The starting design was a 66-residue minibinder that laid two helices against a largely helical surface of its target, a ferritin-like domain-containing protein from Bacilli.

Target sequence: MNLFSEPKNEQMLYPEPPKMISTKDFLYYKDMMSWNLSAAKKMNWASQNCQLPDLKKEFEAAEQMHVNHYDELLKTLQQSEGGPVS

Starting binder sequence: SNDPNDPGSFAYIAKRYAEYSAASIDRMTAVAERYYERYLASDKDSDEGKLLKVQVLLLRAVLGSL

Structure prediction before any mutation:
Amino acid sequence: MNLFSEPKNEQMLYPEPPKMISTKDFLYYKDMMSWNLSAAKKMNWASQNCQLPDLKKEFEAAEQMHVNHYDELLKTLQQSEGGPVS
Amino acid sequence: SNDPNDPGSFAYIAKRYAEYSAASIDRMTAVAERYYERYLASDKDSDEGKLLKVQVLLLRAVLGSL
Repeated sequence: MNLFSEPKNEQMLYPEPPKMISTKDFLYYKDMMSWNLSAAKKMNWASQNCQLPDLKKEFEAAEQMHVNHYDELLKTLQQSEGGPVS
Repeated sequence: SNDPNDPGSFAYIAKRYAEYSAASIDRMTAVAERYYERYLASDKDSDEGKLLKVQVLLLRAVLGSL
């Protein structure tokens, strides 16, 4: 197999139609991403200003959780080939 | 799709995030309650008591903003 090309099989010769995402769903994804990014920034700030070890660990874990959620939402939108429809 | 049992659907993603967020809030709340009880038992005029008060208030403000 060539490292710079991917072989196609019969199932890939007929790619599925692009996933259509409604304008409402796109805006909702954007709102969820914005919320998770804001929460991650708040958790980061809290962890930097926290001197209580157990609490600091929980802020760090919550920050990572929100970063992960932001990244998953972004990947889902990037896999949507159409973008918003009006 | 909007099927909350389909791992690729928006409804599934939203449900899973809500579950993880609730668990995270519960853990932070439990830690906050333990530190608040330590504050109540502390000498509130000491450096430790003042630190505990400030840090518990920080946590409650952070949780209230979520």

All structures were computed, and each effect came from comparing predicted interfaces, with nothing measured.

The binder's first helix ran from Phe10, against target Tyr28, Tyr29 and Met32, to Tyr35, against target Leu52, Asp54 and Leu55. Between them, binder Arg16 and Arg27 formed salt bridges with target Glu72 and Glu58, respectively. The second helix ran back from Gln55, hydrogen-bonded to the target backbone, toward the terminal Leu66, which rested on target Ala39 and Met43.

## Mutant 1: Ser24Asp

Binder Ser24, in the first helix, lay against target Met65. The Ser24Asp replacement was predicted to be affinity-lowering and was set aside. The mutant could not be placed reliably on the target, but a carboxylate would plausibly be costly to strip of water beside a nonpolar methionine.

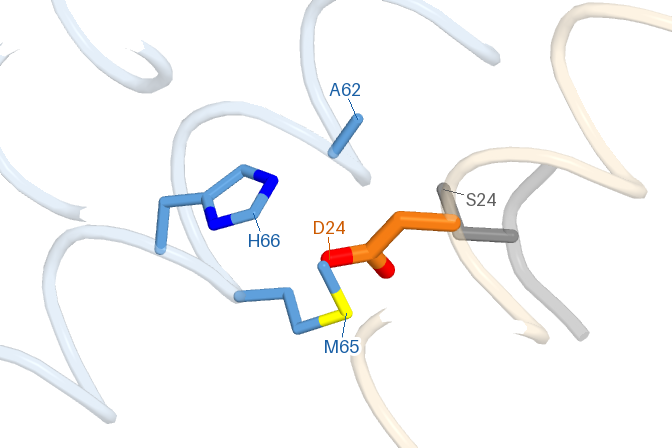
Ser24Asp laid onto the earlier design's pose, with the old side chain gray, the new one orange, and target Ala62, Met65 and His66 blue. The close-ups each come from a single predicted structure, whose polar contacts are dashed; the discussion ignores those that don't recur across predictions.

## Mutant 2: Val62Glu

Binder Val62, in the second helix, only grazed target Met43, Ala46 and Phe59. The Val62Glu change greatly decreased predicted affinity and was rejected. No dependable binding arrangement emerged, probably because this hydrophobic patch was a poor home for a charge.

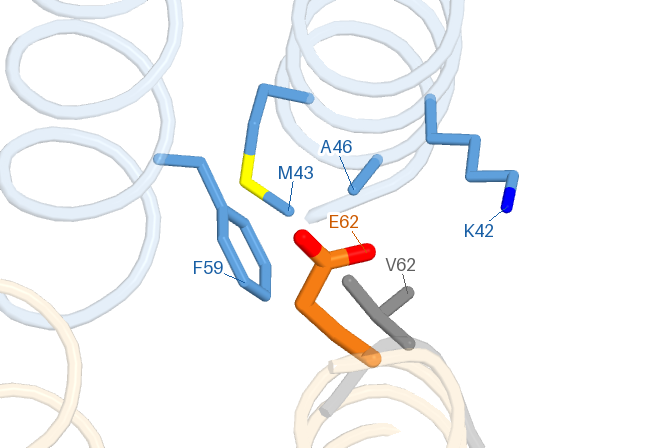
Val62Glu laid onto the earlier design's pose, beside target Lys42, Met43, Ala46 and Phe59.

## Mutant 3: Val62Trp

Val62Trp put a large aromatic group in place of the same lightly engaged valine. In silico, affinity declined, and the starting design remained the running best. The pose was again uncertain. Tryptophan may have suited the patch chemically better than glutamate while being too bulky for it.

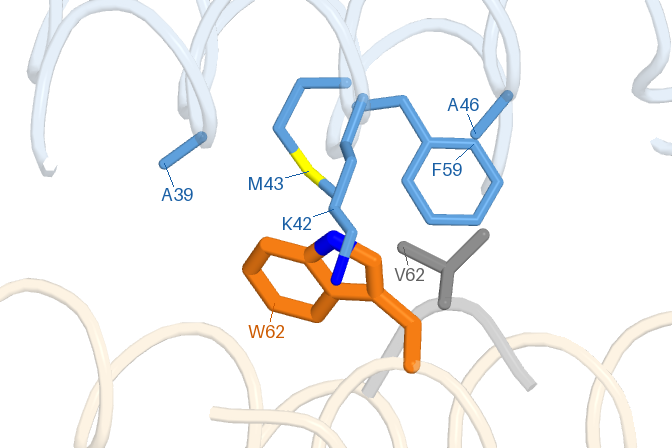
Val62Trp with target Ala39, Lys42, Met43, Ala46 and Phe59.

## Mutant 4: Tyr17Leu

Binder Tyr17, in the first helix, touched target Met32, His69, Glu72 and Leu73 and hydrogen-bonded to the His69 backbone. By the model's reckoning, Tyr17Leu was a far stronger binder, and it became the running best. Leucine kept target His69, Glu72 and Leu73 but gave up Met32 and the hydrogen bond, while binder Leu52 parted from target Leu52. These losses did not explain the gain; perhaps the smaller side chain let the helix seat more comfortably.

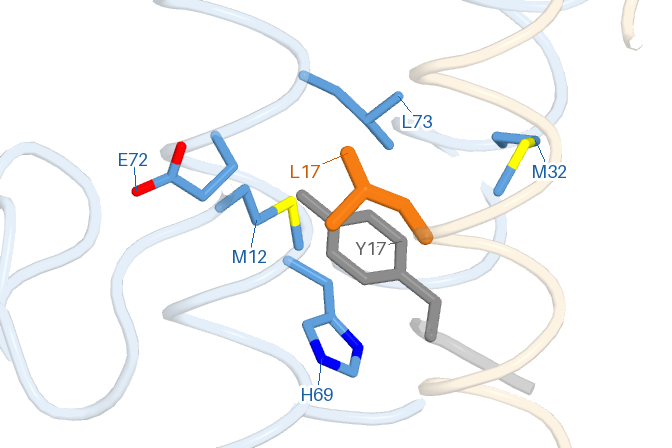
Tyr17Leu with target Met32, His69, Glu72 and Leu73.

## Mutant 5: Phe10Leu

Binder Phe10 now lay among target Pro17, Pro18, Ile21, Asp25, Tyr29, Thr76 and Ser80, its backbone hydrogen-bonded to Tyr29. The Phe10Leu mutant was predicted to bind less strongly and was dropped. Leucine touched target Lys24, Asp25 and Tyr28, and distant binder Met28 lost target Glu58. The cost may have reflected a shifted pose in this particular design.

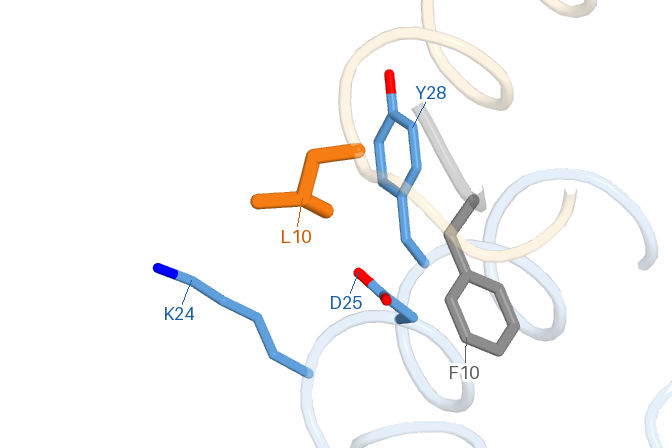
Phe10Leu, with the old binder laid onto the new pose, beside target Lys24, Asp25 and Tyr28.

## Mutant 6: Tyr20Glu

Binder Tyr20, in the first helix, rested on target His69. Tyr20Glu was computed to be affinity-enhancing and was carried forward with Leu17. Glutamate hydrogen-bonded to that histidine, whose polar ring probably favored such a partner. Elsewhere, binder Tyr35 gained a hydrogen bond to the backbone of target Asp54, while binder Ala14 and Ser21 lost target Tyr28 and Trp35, respectively.

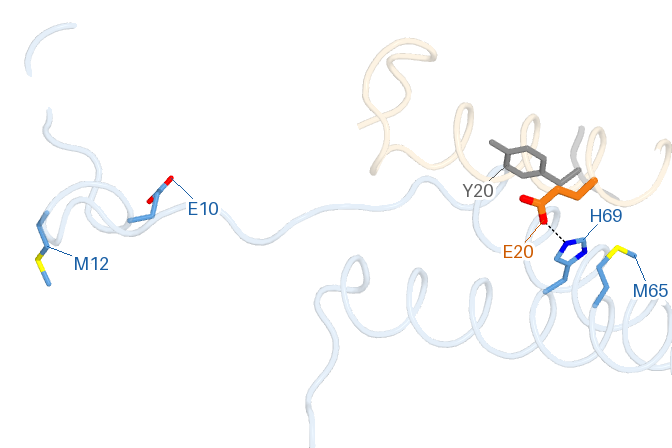
Tyr20Glu with target Glu10, Met12, Met65 and His69.

## Mutant 7: Leu63Ile

Binder Leu63, in the second helix, had no consistent contact with the target. The Leu63Ile change increased predicted affinity and joined Leu17 and Glu20 in the running best. Isoleucine reached target Phe59, suggesting that branching nearer the backbone fitted this nonpolar surface better. Binder Ser21, Ala32 and Leu59 gained target Trp35, Leu55 and Ala46, respectively, although some packing by binder Ile13, Leu58 and Val62 was lost.

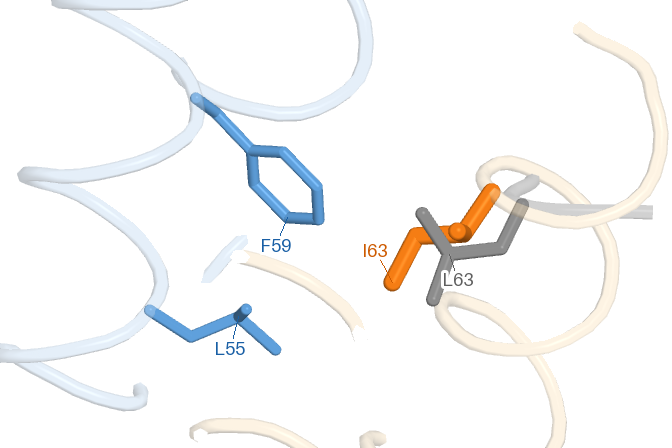
Leu63Ile with target Leu55 and Phe59.

## Mutant 8: Phe10Leu

Phe10Leu recurred in the updated binder, where Phe10 touched target Met20, Ile21, Asp25, Tyr29 and Thr76 and retained its backbone hydrogen bond. In silico, affinity was on par with the running best, which stayed unchanged. Leucine met target Asp25, Tyr28 and Tyr29, and binder Gly8 lost a backbone hydrogen bond to target Lys19. The effect of this replacement apparently depended on the surrounding design.

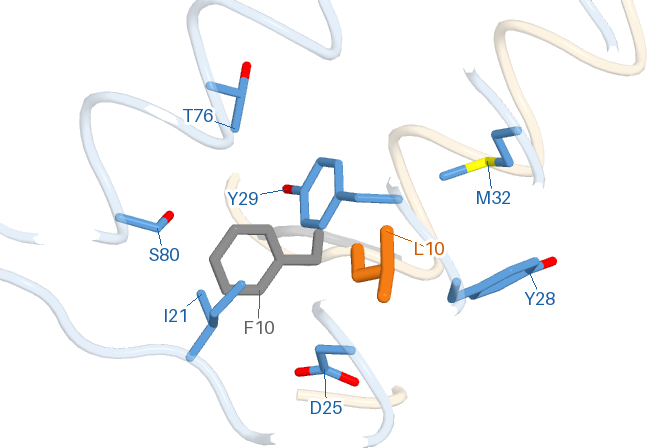
Phe10Leu with target Ile21, Asp25, Tyr28, Tyr29 and Thr76.

## Mutant 9: Leu51Gln

Binder Leu51, in the second helix, only brushed target Gln51. The model rated Leu51Gln as good a binder as the running best, and leucine was retained. The new amide hydrogen-bonded to target Gln51, a bond that may merely have replaced others made with water.

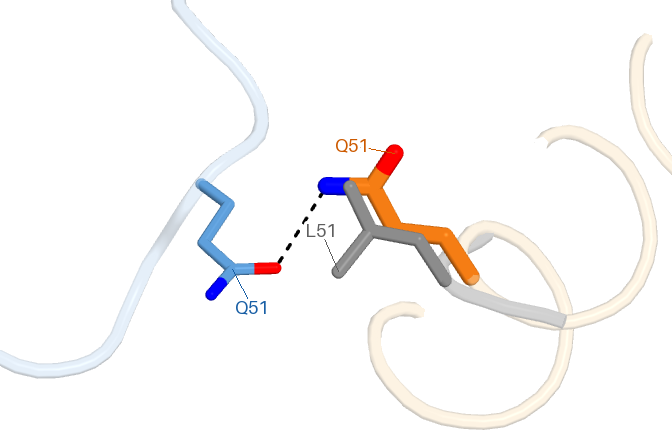
Binder Leu51Gln with target Gln51.

## Mutant 10: Phe10Gln

Phe10Gln exchanged the binder ring lying against target Met20, Ile21, Asp25, Tyr29 and Thr76 for a polar amide. The mutant was predicted to bind about as strongly as the running best and was not adopted. Glutamine touched only target Tyr29, and binder Gly8, Ala14 and Ser21 also lost contacts. The ring's broad packing seemed to contribute little in this design.

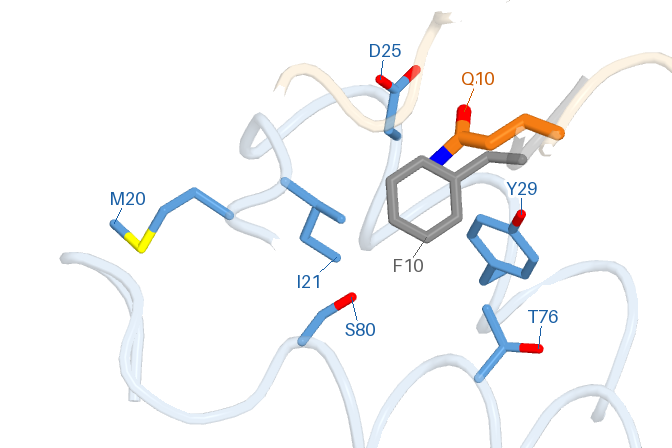
Phe10Gln with target Met20, Ile21, Asp25, Tyr29 and Thr76.

## Mutant 11: Leu59Phe

Binder Leu59, in the second helix, nestled against target Ala46, Cys50, Leu55 and Phe59. Leu59Phe was predicted to be affinity-preserving and was not kept. The ring added target Trp45 and Asn49 to those contacts. However, binder Leu58 lost target Trp45, and binder Gln55 lost target Cys50 and its hydrogen bond to target Asn49, so gains and losses probably cancelled.

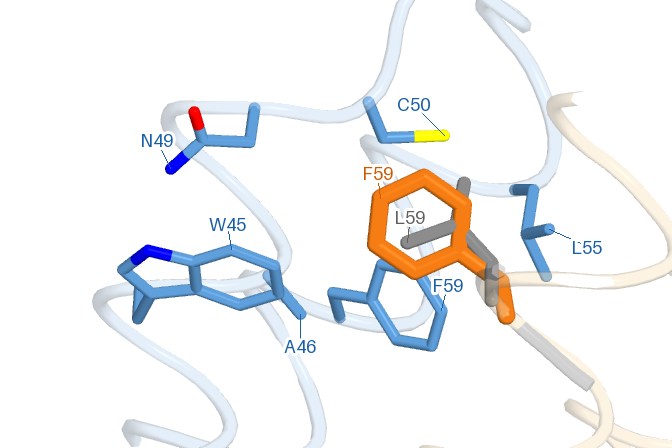
Binder Leu59Phe with target Trp45, Ala46, Asn49, Cys50, Leu55 and Phe59.

## Mutant 12: Phe10Ala

Phe10Ala removed the binder's ring from the patch around target Ile21 and Tyr29, leaving a methyl group. The change did not appreciably alter predicted affinity, and the running best stood. Alanine still touched target Asp25 and Tyr29. Binder Gly8 lost its hydrogen bond, but binder Ile13 settled against target Tyr29, perhaps compensating in part.

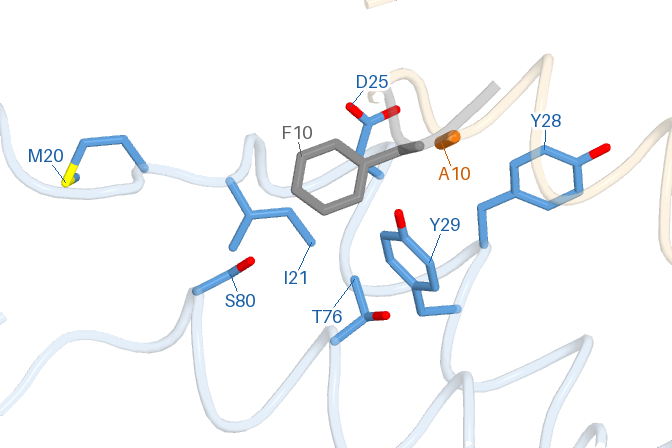
Phe10Ala with target Met20, Ile21, Asp25, Tyr29 and Thr76.

## Mutant 13: Gly8Gln

Binder Gly8, in a loop, hydrogen-bonded through its backbone to target Lys19. The computed affinity of Gly8Gln was level with the running best, so glycine stayed. Glutamine only skimmed the lysine, while binder Phe10 gained target Ser80. The loop's hydrogen bond appeared dispensable.

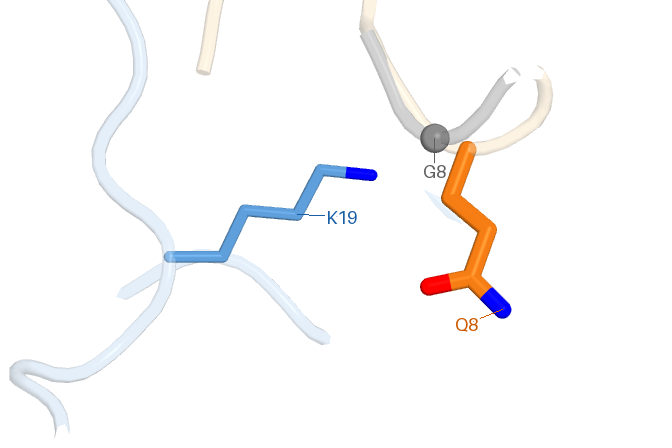
Gly8Gln with target Lys19.

## Mutant 14: Arg16Met

Binder Arg16, in the first helix, formed a salt bridge with target Glu72. By the model's reckoning, Arg16Met bound about as well as the running best, which it did not displace. Methionine found no lasting partner, though binder Ile13 gained target Thr76. Competition from water may have left the salt bridge worth little.

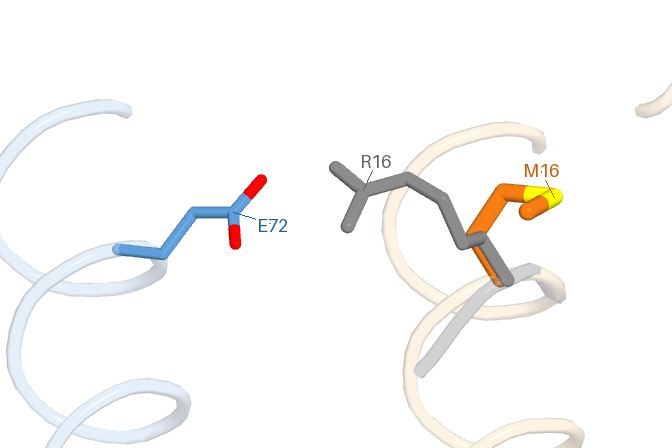
Arg16Met with target Glu72.

## Mutant 15: Ile13Val

Binder Ile13, in the first helix, made glancing contact with target Tyr29, Glu72 and Thr76. The Ile13Val mutant was expected to bind about as strongly as the running best and was not retained. Valine leaned on target Tyr29, suggesting that isoleucine's extra carbon was unnecessary.

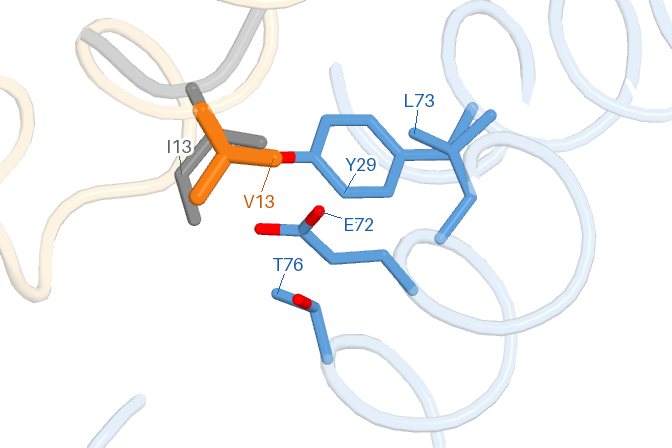
Ile13Val with target Tyr29, Glu72, Leu73 and Thr76.

## Mutant 16: Gln55Trp

Binder Gln55, in the second helix, hydrogen-bonded to the backbone of target Asn49 and Gln51 and lay against target Cys50, Gln51 and Leu52. Gln55Trp was computed to be sharply affinity-lowering and was rejected. Tryptophan touched the same stretch without the hydrogen bonds, and binder Ser21, Ala32 and Leu59 lost packing. The amide had probably anchored the helix in a way that the bulky indole could not.

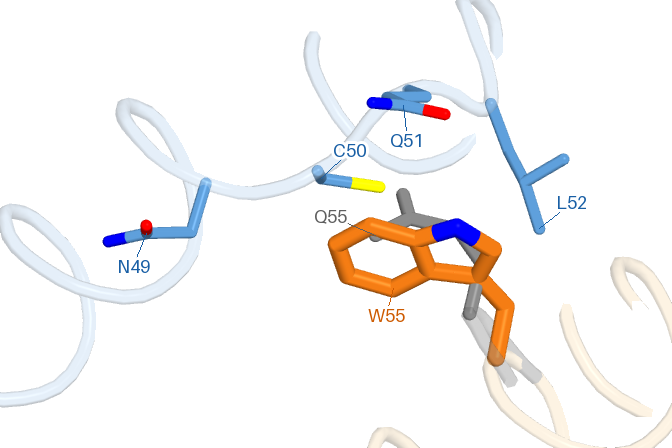
Gln55Trp with target Asn49, Cys50, Gln51 and Leu52.

## Mutant 17: Tyr35Ile

Binder Tyr35, in the first helix, covered target Leu52, Asp54 and Leu55 and hydrogen-bonded to the Asp54 backbone. The Tyr35Ile change decreased predicted affinity and was discarded. Isoleucine kept the leucines but lost the aspartate, probably for want of tyrosine's reach and hydroxyl. Binder Arg27 also lost its salt bridge, and binder Met28 lost target Glu58 and Ala62.

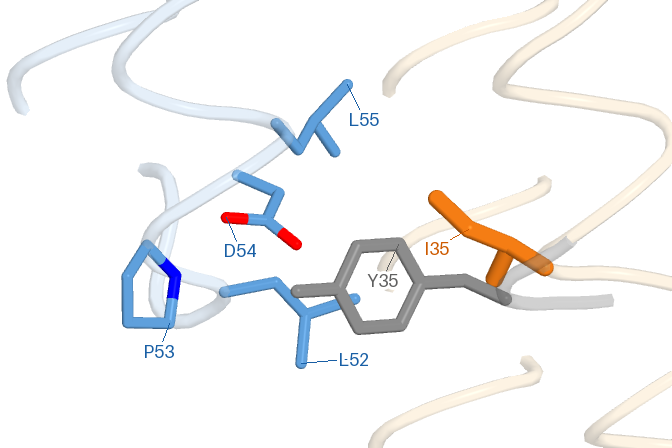
Tyr35Ile with target Leu52, Pro53, Asp54 and Leu55.

## Mutant 18: Arg27Asn

Binder Arg27, in the first helix, paired with the charge of target Glu58. In silico, Arg27Asn roughly matched the affinity of the running best, and arginine remained. Asparagine scarcely reached the glutamate, which binder Val31 now touched, while binder Phe10 traded target Asp25 for Ser80. This salt bridge, too, seemed to add little.

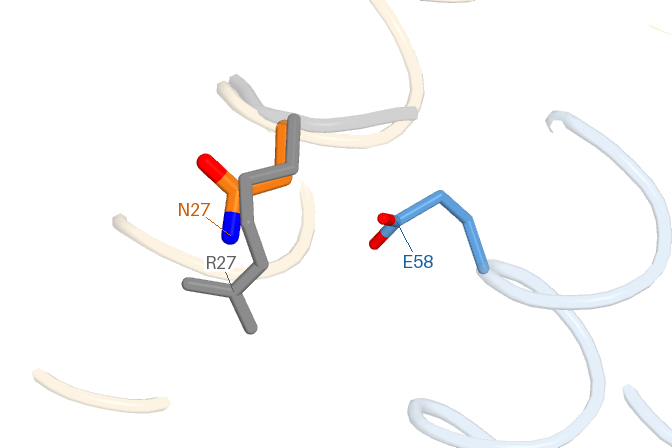
Arg27Asn with target Glu58.

## Mutant 19: Leu51Ile

Leu51Ile altered the branching of the binder side chain that brushed target Gln51. The mutant was predicted to bind about as strongly as the running best and was not adopted. Isoleucine made equally faint contact, consistent with a tolerant position at the rim of the interface.

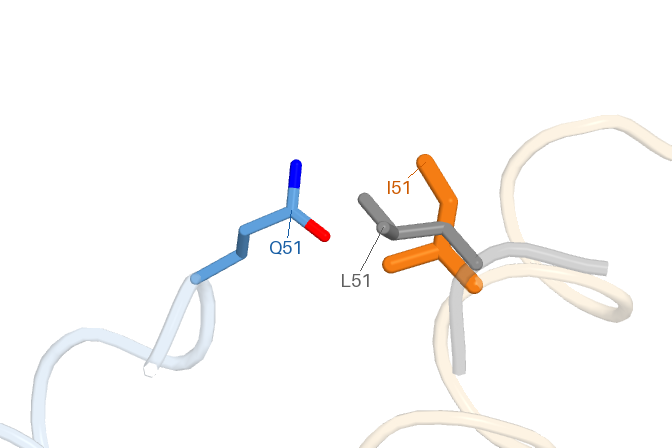
Leu51Ile with target Gln51.

## What the predictions favored

The best design overall carried Tyr17Leu, Tyr20Glu and Leu63Ile. It ranked far above the start in predicted binding, and its interface was modelled with confidence.

Final binder sequence: SNDPNDPGSFAYIAKRLAEESAASIDRMTAVAERYYERYLASDKDSDEGKLLKVQVLLLRAVIGSL

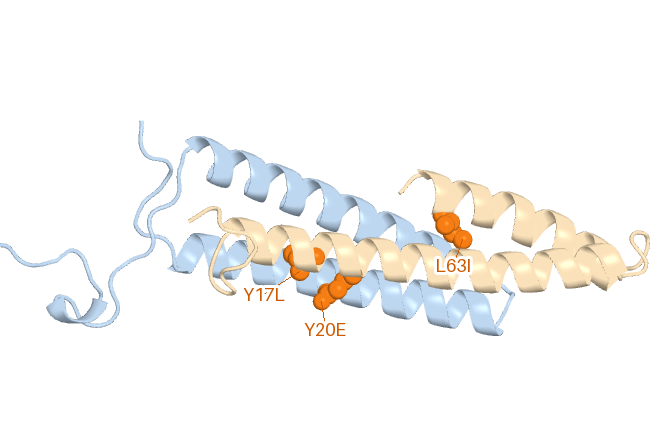
The final complex, with the target pale blue, the binder pale orange, and the side chains from Tyr17Leu, Tyr20Glu and Leu63Ile as orange spheres.

On the binder's first helix, the predictions favored a compact nonpolar Leu17 against target His69 and Leu73, with Glu20 hydrogen-bonding to that histidine. On the second, they favored Ile63 against target Phe59, within a hydrophobic patch also covered by binder Met28 and Leu59. Binder Gln55 and Tyr35 appeared to secure the target stretch from Asn49 to Leu55 by combining packing with hydrogen bonds to its backbone.

The predictions disfavored aspartate at binder position 24, glutamate or tryptophan at 62, tryptophan at 55 and isoleucine at 35. Binder positions 8, 13, 51 and 59 tolerated the replacements tried, as did position 10 in the final design, and either salt bridge could be given up singly. Overall, the model preferred well-fitting nonpolar side chains and well-placed hydrogen bonds to added bulk.